# Side-chain replacements in a minibinder against a bacterial DUF2442 protein

The target was a bacterial DUF2442 domain-containing protein.

Target sequence: MSTSTIDTSFHTASKVSLNDVSLTVDLTDGRTISVPLAWFPRLLHGTPTERQNWRLIAGGTGIHWADLDEDISVENLLSGKSSGESQSSLQKWLALRTSTSPRE

Starting binder sequence: DDDDDDDDEEEEMKRVFAQAKELIDAYKAKKGDDDDDDDDDDGKIIADLADHLKEKIRKGNERPNRQTIDFILFLKRLLRAKLA

Predicted complex (target, then binder):
Amino acid sequence: MSTSTIDTSFHTASKVSLNDVSLTVDLTDGRTISVPLAWFPRLLHGTPTERQNWRLIAGGTGIHWADLDEDISVENLLSGKSSGESQSSLQKWLALRTSTSPRE
Amino acid sequence: DDDDDDDDEEEEMKRVFAQAKELIDAYKAKKGDDDDDDDDDDGKIIADLADHLKEKIRKGNERPNRQTIDFILFLKRLLRAKLA
Repeated sequence: MSTSTIDTSFHTASKVSLNDVSLTVDLTDGRTISVPLAWFPRLLHGTPTERQNWRLIAGGTGIHWADLDEDISVENLLSGKSSGESQSSLQKWLALRTSTSPRE
Repeated sequence: DDDDDDDDEEEEMKRVFAQAKELIDAYKAKKGDDDDDDDDDDGKIIADLADHLKEKIRKGNERPNRQTIDFILFLKRLLRAKLA
């Protein structure tokens, strides 16, 4: 078995659902992935309204939260990767949120 | 002339976005002489990515997010594979 096929296929989301403990993503291939919300501190710190303001980007390979300026790739969800954001980056973002009052 | 340390992730973001833009431009140039068959998902993915990058750049996203960088890096690999 010397075939070294790099899998370049990608997976796409069709629906995203959130509650205060988990992020659930339905894939177009029929699978559903649910991960702890705490894996993504920006989502954890967001309001319910901010969490719900998501959209699929790049054909569904990514999910973007405009109010939180967060992007999560479907591939990272499939790989079981939590946020790679440094504590420094998160703290800068949290500080900016505090000085810019969220709408709700 | 702007060498602040705090910019490590910001400079990485700029490089990654520029590289992604180059790949998008190369994809569009390649498809420009053969664009009658790309009514498929690849073209829409590229257009979405291009719009997303432009929005991040125009808004002056000065606080890089590792999640965004990792997502764009993944899409660069995907786009490079599509161009091969």

All structures and binding outcomes described here came from computer prediction, and none was measured in the laboratory.

Mutant 1. D8E left predicted binding unchanged, and the starting design remained the baseline. Position 8 lay in the binder's first helix, where neither aspartate nor glutamate made lasting contact with the target. The replacement kept the negative charge and added one methylene group, so the interface had little to respond to.

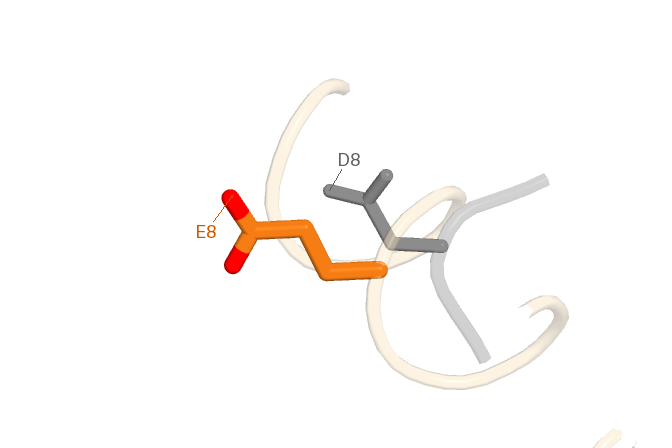
D8E, with the old side chain in gray and the new one in orange; target residues, blue in these close-ups, are too distant to appear here. Only one of the repeated predictions is pictured each time, with dashes for its possible hydrogen bonds; the text counts only contacts that most of the models share.

Mutant 2. Q67D came out ahead in the prediction and became the baseline. In the binder's third helix, Q67 had rested against target E70 and S83 and hydrogen-bonded to the backbone of target G84. Aspartate kept those contacts and added a hydrogen bond to S83, while the binder settled into a somewhat different position. It also brought a negative charge close to that of E70. A short carboxylate is a good hydrogen-bond acceptor, and its better hold on the target's S83–G84 loop probably outweighed the repulsion.

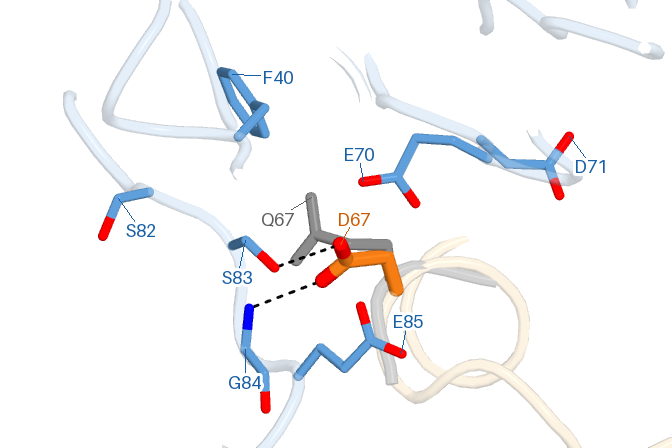
Q67D with target residues E70, S83 and G84.

Mutant 3. D5Q scored level with the baseline and was not kept. Neither side chain at this first-helix position engaged the target consistently. Elsewhere, binder D6 gained a hydrogen bond to target S88, while binder N65 lost one to the backbone of target D69. Individual bonds could evidently come and go without changing the overall result.

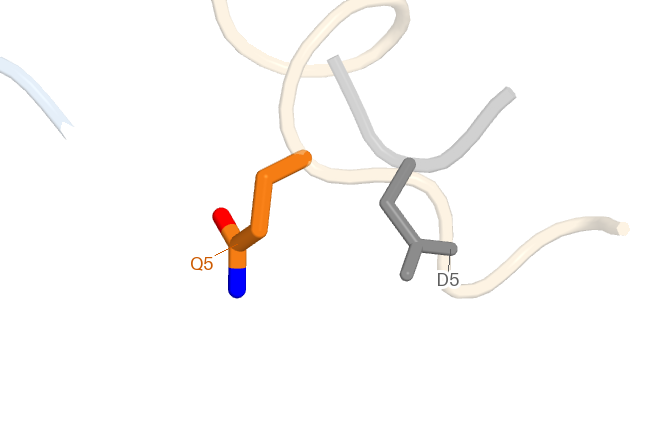
D5Q, with no target residue near enough to be drawn.

Mutant 4. L49K/H52E scored far below the baseline and was dropped. Both positions lay in the binder's second helix. L49 had no regular partner in the baseline, whereas H52 lay against target I57 and H64 and hydrogen-bonded to target D71. The mutant could not be placed reliably on the target, so its contacts were unknown. Glutamate at 52 may have been repelled by D71, and lysine at 49 may have been poorly accommodated, but the two effects could not be separated.

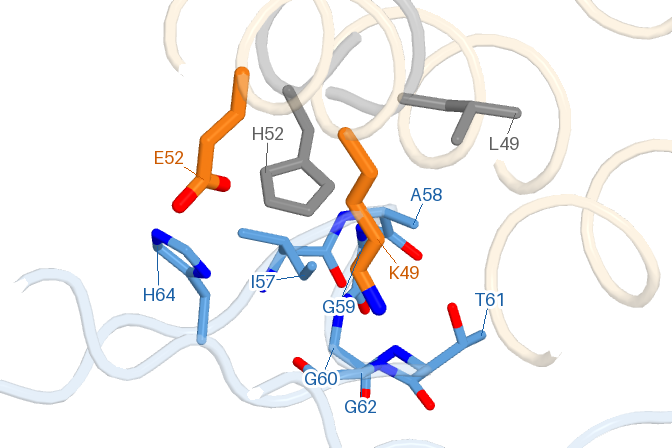
L49K/H52E with target residues I57, A58, G59 and H64.

Mutant 5. With F71N, predicted binding was sharply reduced, and the baseline stood. From the binder's third helix, the phenylalanine ring had covered target I57, T61, G62 and S73 on the target's strands. With asparagine, no trustworthy complex emerged. Glycine has no side chain and leaves room for a broad, flat ring to lie against a strand. A small polar amide probably could neither fill that space nor replace the hydrophobic contact with I57.

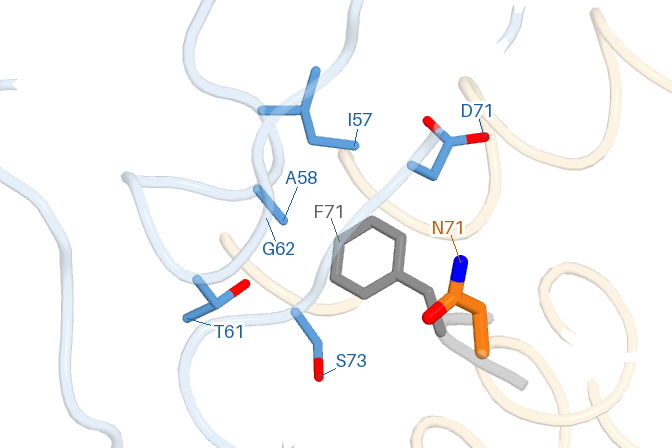
F71N with target residues I57, T61, G62 and S73.

Mutant 6. K59R made no appreciable difference to predicted binding and was not adopted. The lysine, in the binder's second helix, had only grazed target A66 and D69, and arginine grazed D69 alone. Both residues are long and positive, and neither formed a salt bridge here. Binder E62 also moved away from the like charge of target D69, with no evident benefit.

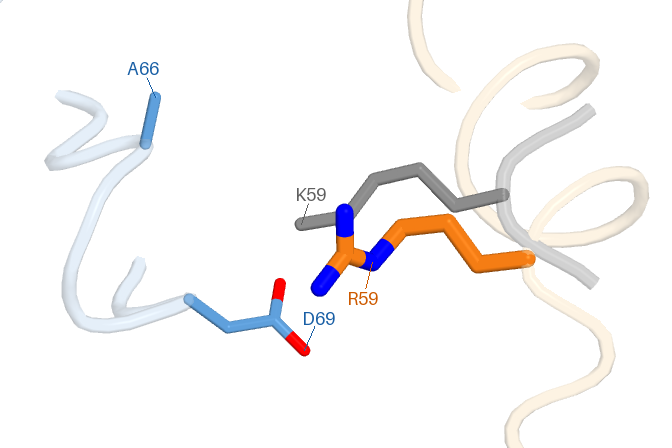
K59R with target residues A66 and D69.

Mutant 7. H52F/F74L scored above the baseline, and both replacements were carried forward. Phenylalanine at 52 kept the histidine's contacts with target I57 and H64, but lay against target D71 instead of hydrogen-bonding to it. In the third helix, F74 had touched only target E75, whereas leucine also reached target F10 and T61. Binder E62 again drew away from target D69. A less polar ring beside I57 and a branched aliphatic residue beside F10 could each have improved the hydrophobic fit, so neither could be credited alone.

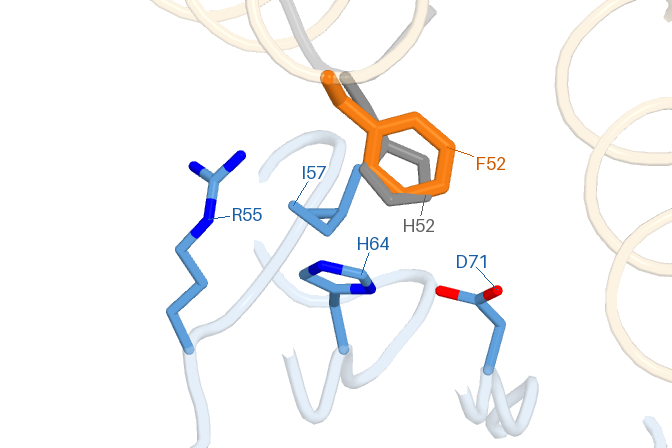
H52F with target residues R55, I57, H64 and D71.

Mutant 8. N65S came out far behind in the prediction and was discarded. N65 sat in the loop between the binder's second and third helices, where it leaned on target R42 and hydrogen-bonded to target E70 and the backbone of target D69. Serine maintained none of these contacts. The binder also moved, separating its F71 from target D71 and its L74 from target F10. Serine is polar too, but it is shorter and lacks the amide, and the spreading losses suggested that N65 helped to position the whole third helix.

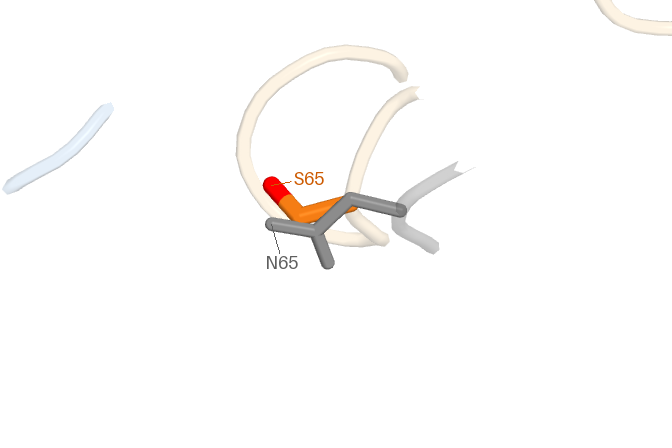
N65S, shown without target residues because none is close enough.

Mutant 9. L49E greatly reduced predicted binding, so leucine stayed. In this baseline, binder L49 rested on target A58, in a loop between strands. The glutamate version gave no dependable arrangement of the two proteins. Alanine offers only a methyl group, and a carboxylate pressed against it would give up water without gaining a charged partner. This suggested that L49K could also have contributed to the result for mutant 4.

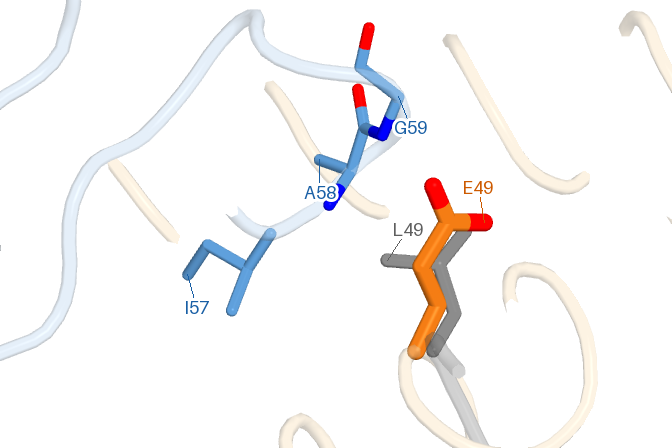
L49E with target residues I57, A58 and G59.

Mutant 10. D48T/L49Q fell well below the baseline in the prediction and was set aside. These neighbours in the binder's second helix had done different jobs, with D48 forming a salt bridge to target R55 and L49 covering target A58. How the mutant would sit on the target was left unresolved. Threonine could not supply the negative charge, and glutamine put another polar group at 49. Either might have been costly, and D48 was not tested alone.

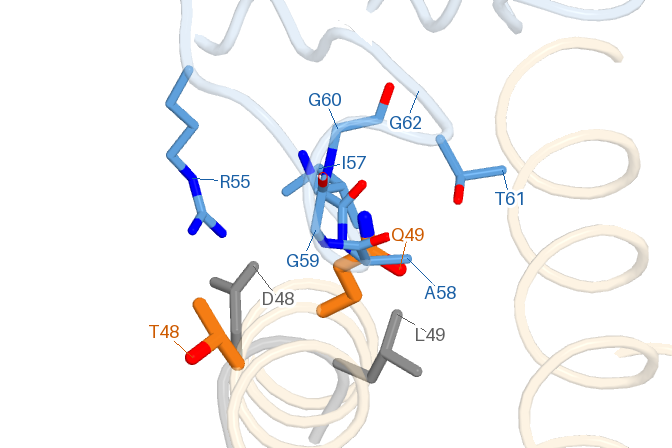
D48T/L49Q with target residues R55, I57, A58 and G59.

Mutant 11. D3W/F52H scored much lower than the baseline and was not retained. Position 3, in the binder's first helix, stayed clear of the target with either side chain. The restored H52 touched target I57 and H64 and recovered its hydrogen bond to target D71. However, binder N65, D67 and T68 lost their close packing with target R42, E70 and D71, respectively. Phenylalanine therefore seemed to seat the binder better than histidine did, even without a hydrogen bond, although an indirect effect of the tryptophan could not be excluded.

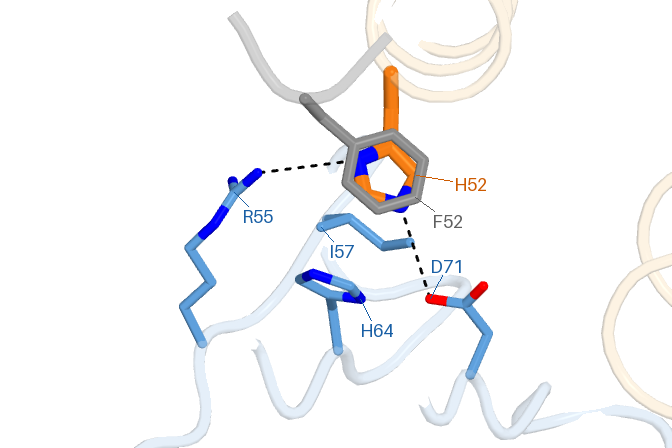
F52H with target residues R55, I57, H64 and D71.

Mutant 12. For P64Y/N65Y/R66Y, predicted binding was strongly reduced, and the baseline was kept. In the binder's loop, the backbone of P64 had hydrogen-bonded to target S89, N65 had engaged target R42, D69 and E70, and R66 had lain against target G84. The model found no convincing placement for the mutant. Three bulky rings may have crowded the site, and removing proline may have loosened the loop. Given mutant 8, the loss of the asparagine might have been enough by itself.

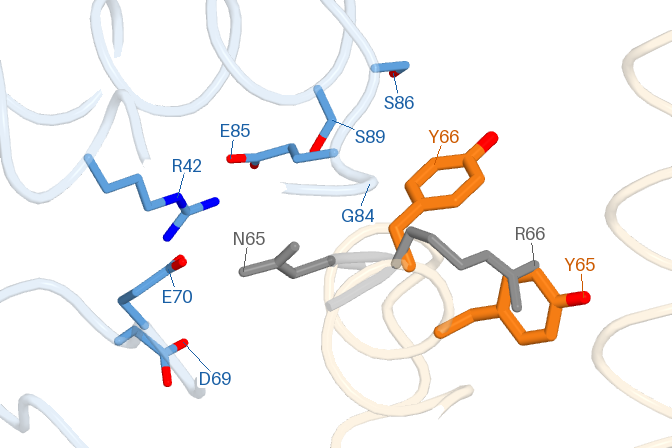
N65Y and R66Y with target residues R42, D69, E70, G84 and S89.

Mutant 13. K56Q finished far behind the baseline in the prediction and was rejected. From the binder's second helix, K56 had formed salt bridges with both target D69 and target D71. With glutamine, the binding geometry became uncertain. Glutamine can donate hydrogen bonds but cannot offset the charge of two neighbouring carboxylates, so the positive charge was probably what this acidic strand required.

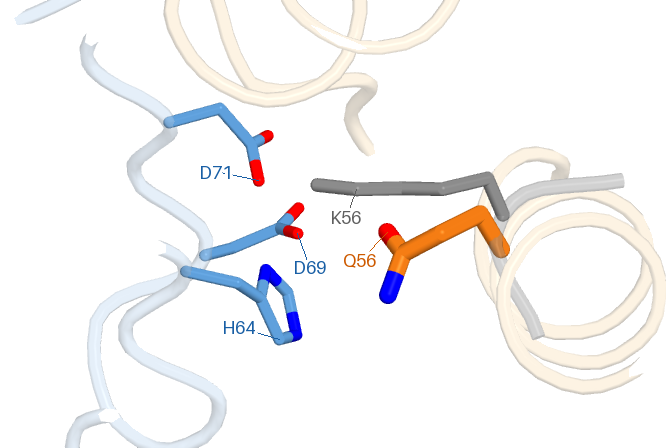
K56Q with target residues H64, D69 and D71.

Mutant 14. F52D/N65S scored far beneath the baseline, and neither replacement was kept. Binder F52 had covered target I57, H64 and D71, and binder N65 had tied the loop to target R42, D69 and E70. No credible complex was obtained. Aspartate at 52 removed the ring and presumably placed a negative charge near target D71. Because N65S had already been very damaging alone, the result said little about the separate cost of F52D.

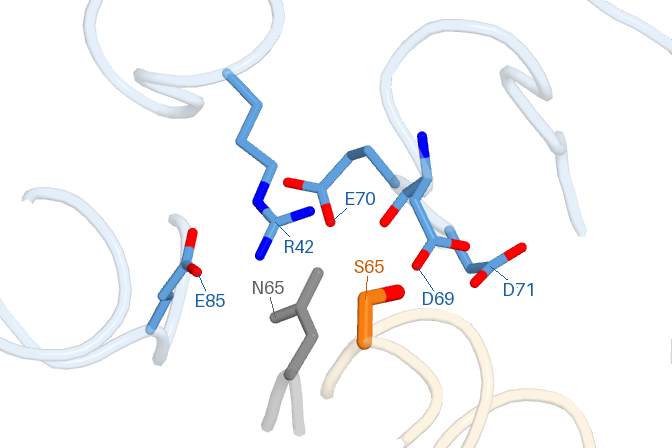
N65S with target residues R42, D69, E70 and D71.

Mutant 15. K82M improved predicted binding and gave a new baseline. Near the end of the binder's third helix, neither lysine nor methionine held a persistent contact with the target. Binder R77 came to rest against target F10, while binder E62 moved back toward the like charge of target D69. Methionine is uncharged and suits helices, and it may have altered how this end of the helix settled, but the contacts did not clearly explain the gain.

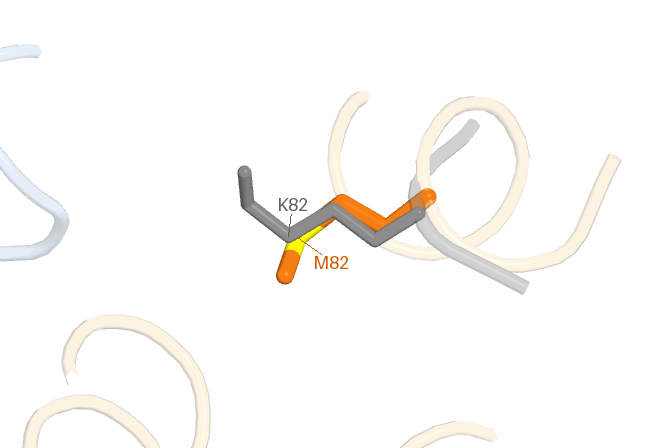
K82M, with no target residue within drawing distance.

Mutant 16. F71Y came out a long way behind in the prediction, and phenylalanine was retained. Binder F71 had been lying against target I57, G62, D71 and S73. Tyrosine added only a hydroxyl group, yet the binder no longer had a well-defined position on the target. The site probably had no room or no bonding partner for that group. Together with F71N, this pointed to a need for a nonpolar side chain of closely matched size.

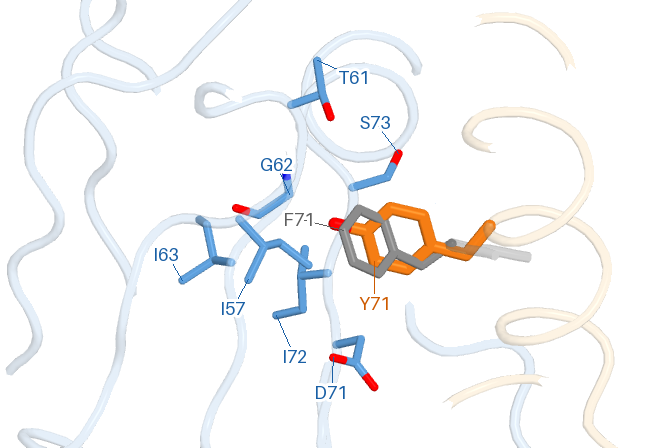
F71Y with target residues I57, G62, D71 and S73.

Mutant 17. F71T/L74F/A81E scored far under the baseline and was not carried forward. All three positions lay in the binder's third helix, with F71 on the target's strands and both L74 and A81 touching target F10. The predicted complex was too uncertain to show new contacts. Threonine at 71 was a likely cause, since both single replacements there had done badly, whereas F74 had been tolerated in earlier baselines. A charged residue at 81, beside the ring of F10, may have added to the loss.

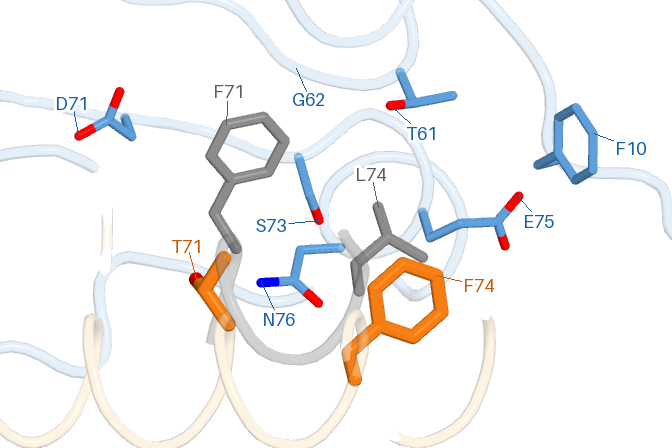
F71T and L74F with target residues F10, G62, D71, S73 and E75.

Mutant 18. D5Q/Q19R/K76I came out ahead in the prediction, and all three replacements entered the baseline. Positions 5 and 19 lay in the binder's first helix and 76 in its third, and none held on to the target before or after. Binder D6 lost its packing against target K92, and binder R77 lost its contact with target F10, so the contacts did not account for the improvement. D5Q had been neutral in an earlier background, which hinted at the other two replacements or at the combination, perhaps acting through the binder's own fold.

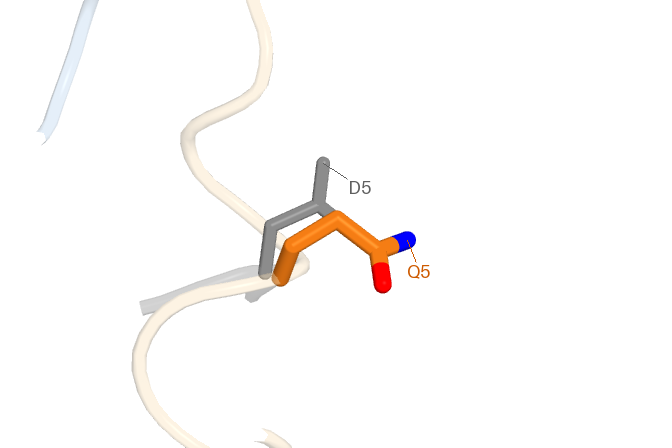
D5Q, drawn without target residues because none lies nearby.

Mutant 18 was the best design overall. It scored far above the starting design, its interface was predicted with confidence, and it carried D5Q/Q19R/H52F/Q67D/F74L/K76I/K82M.

Final binder sequence: DDDDQDDDEEEEMKRVFARAKELIDAYKAKKGDDDDDDDDDDGKIIADLADFLKEKIRKGNERPNRDTIDFILLLIRLLRAMLA

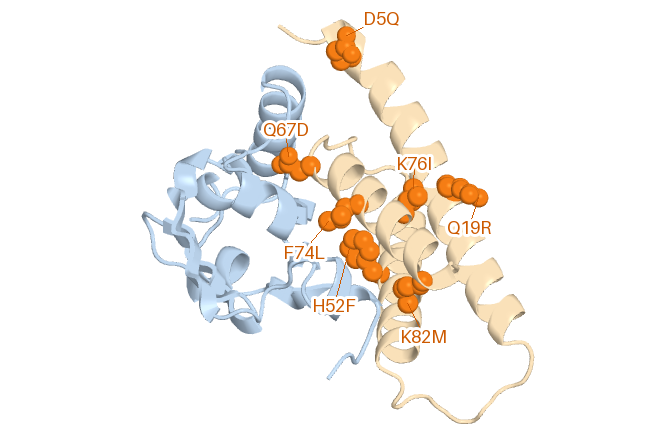
The whole final complex, with the target in pale blue, the binder in pale orange and the side chains that differ from the start as orange spheres.

The predictions favored a binder that covered the target's I57–A58 region with nonpolar side chains. Phenylalanine was preferred at binder position 71, over target I57 and G62, and leucine at 49, against target A58. Phenylalanine also appeared to suit position 52, beside target I57 and H64. In the final model, binder L74 and L78 extended this hydrophobic surface to target F10, although neither was tested alone.

Around that surface, the predictions favored well-placed polar groups: a positive lysine at binder position 56 for target D69 and D71, asparagine at 65 for target R42 and E70, and aspartate at 67 for target S83 and G84. The salt bridge from binder D48 to target R55 also looked worth keeping, on weaker evidence. The changes to avoid, as far as predicted binding went, were polar groups at 71 (even tyrosine's hydroxyl), charged or polar residues at 49, loss of the charge at 56 and shortening of the side chain at 65. Acids at 52 and tyrosines in the loop were also suspect, though they were tried only in combination. Positions without direct contacts left more room for variation and sometimes gave predicted gains that the contacts could not explain.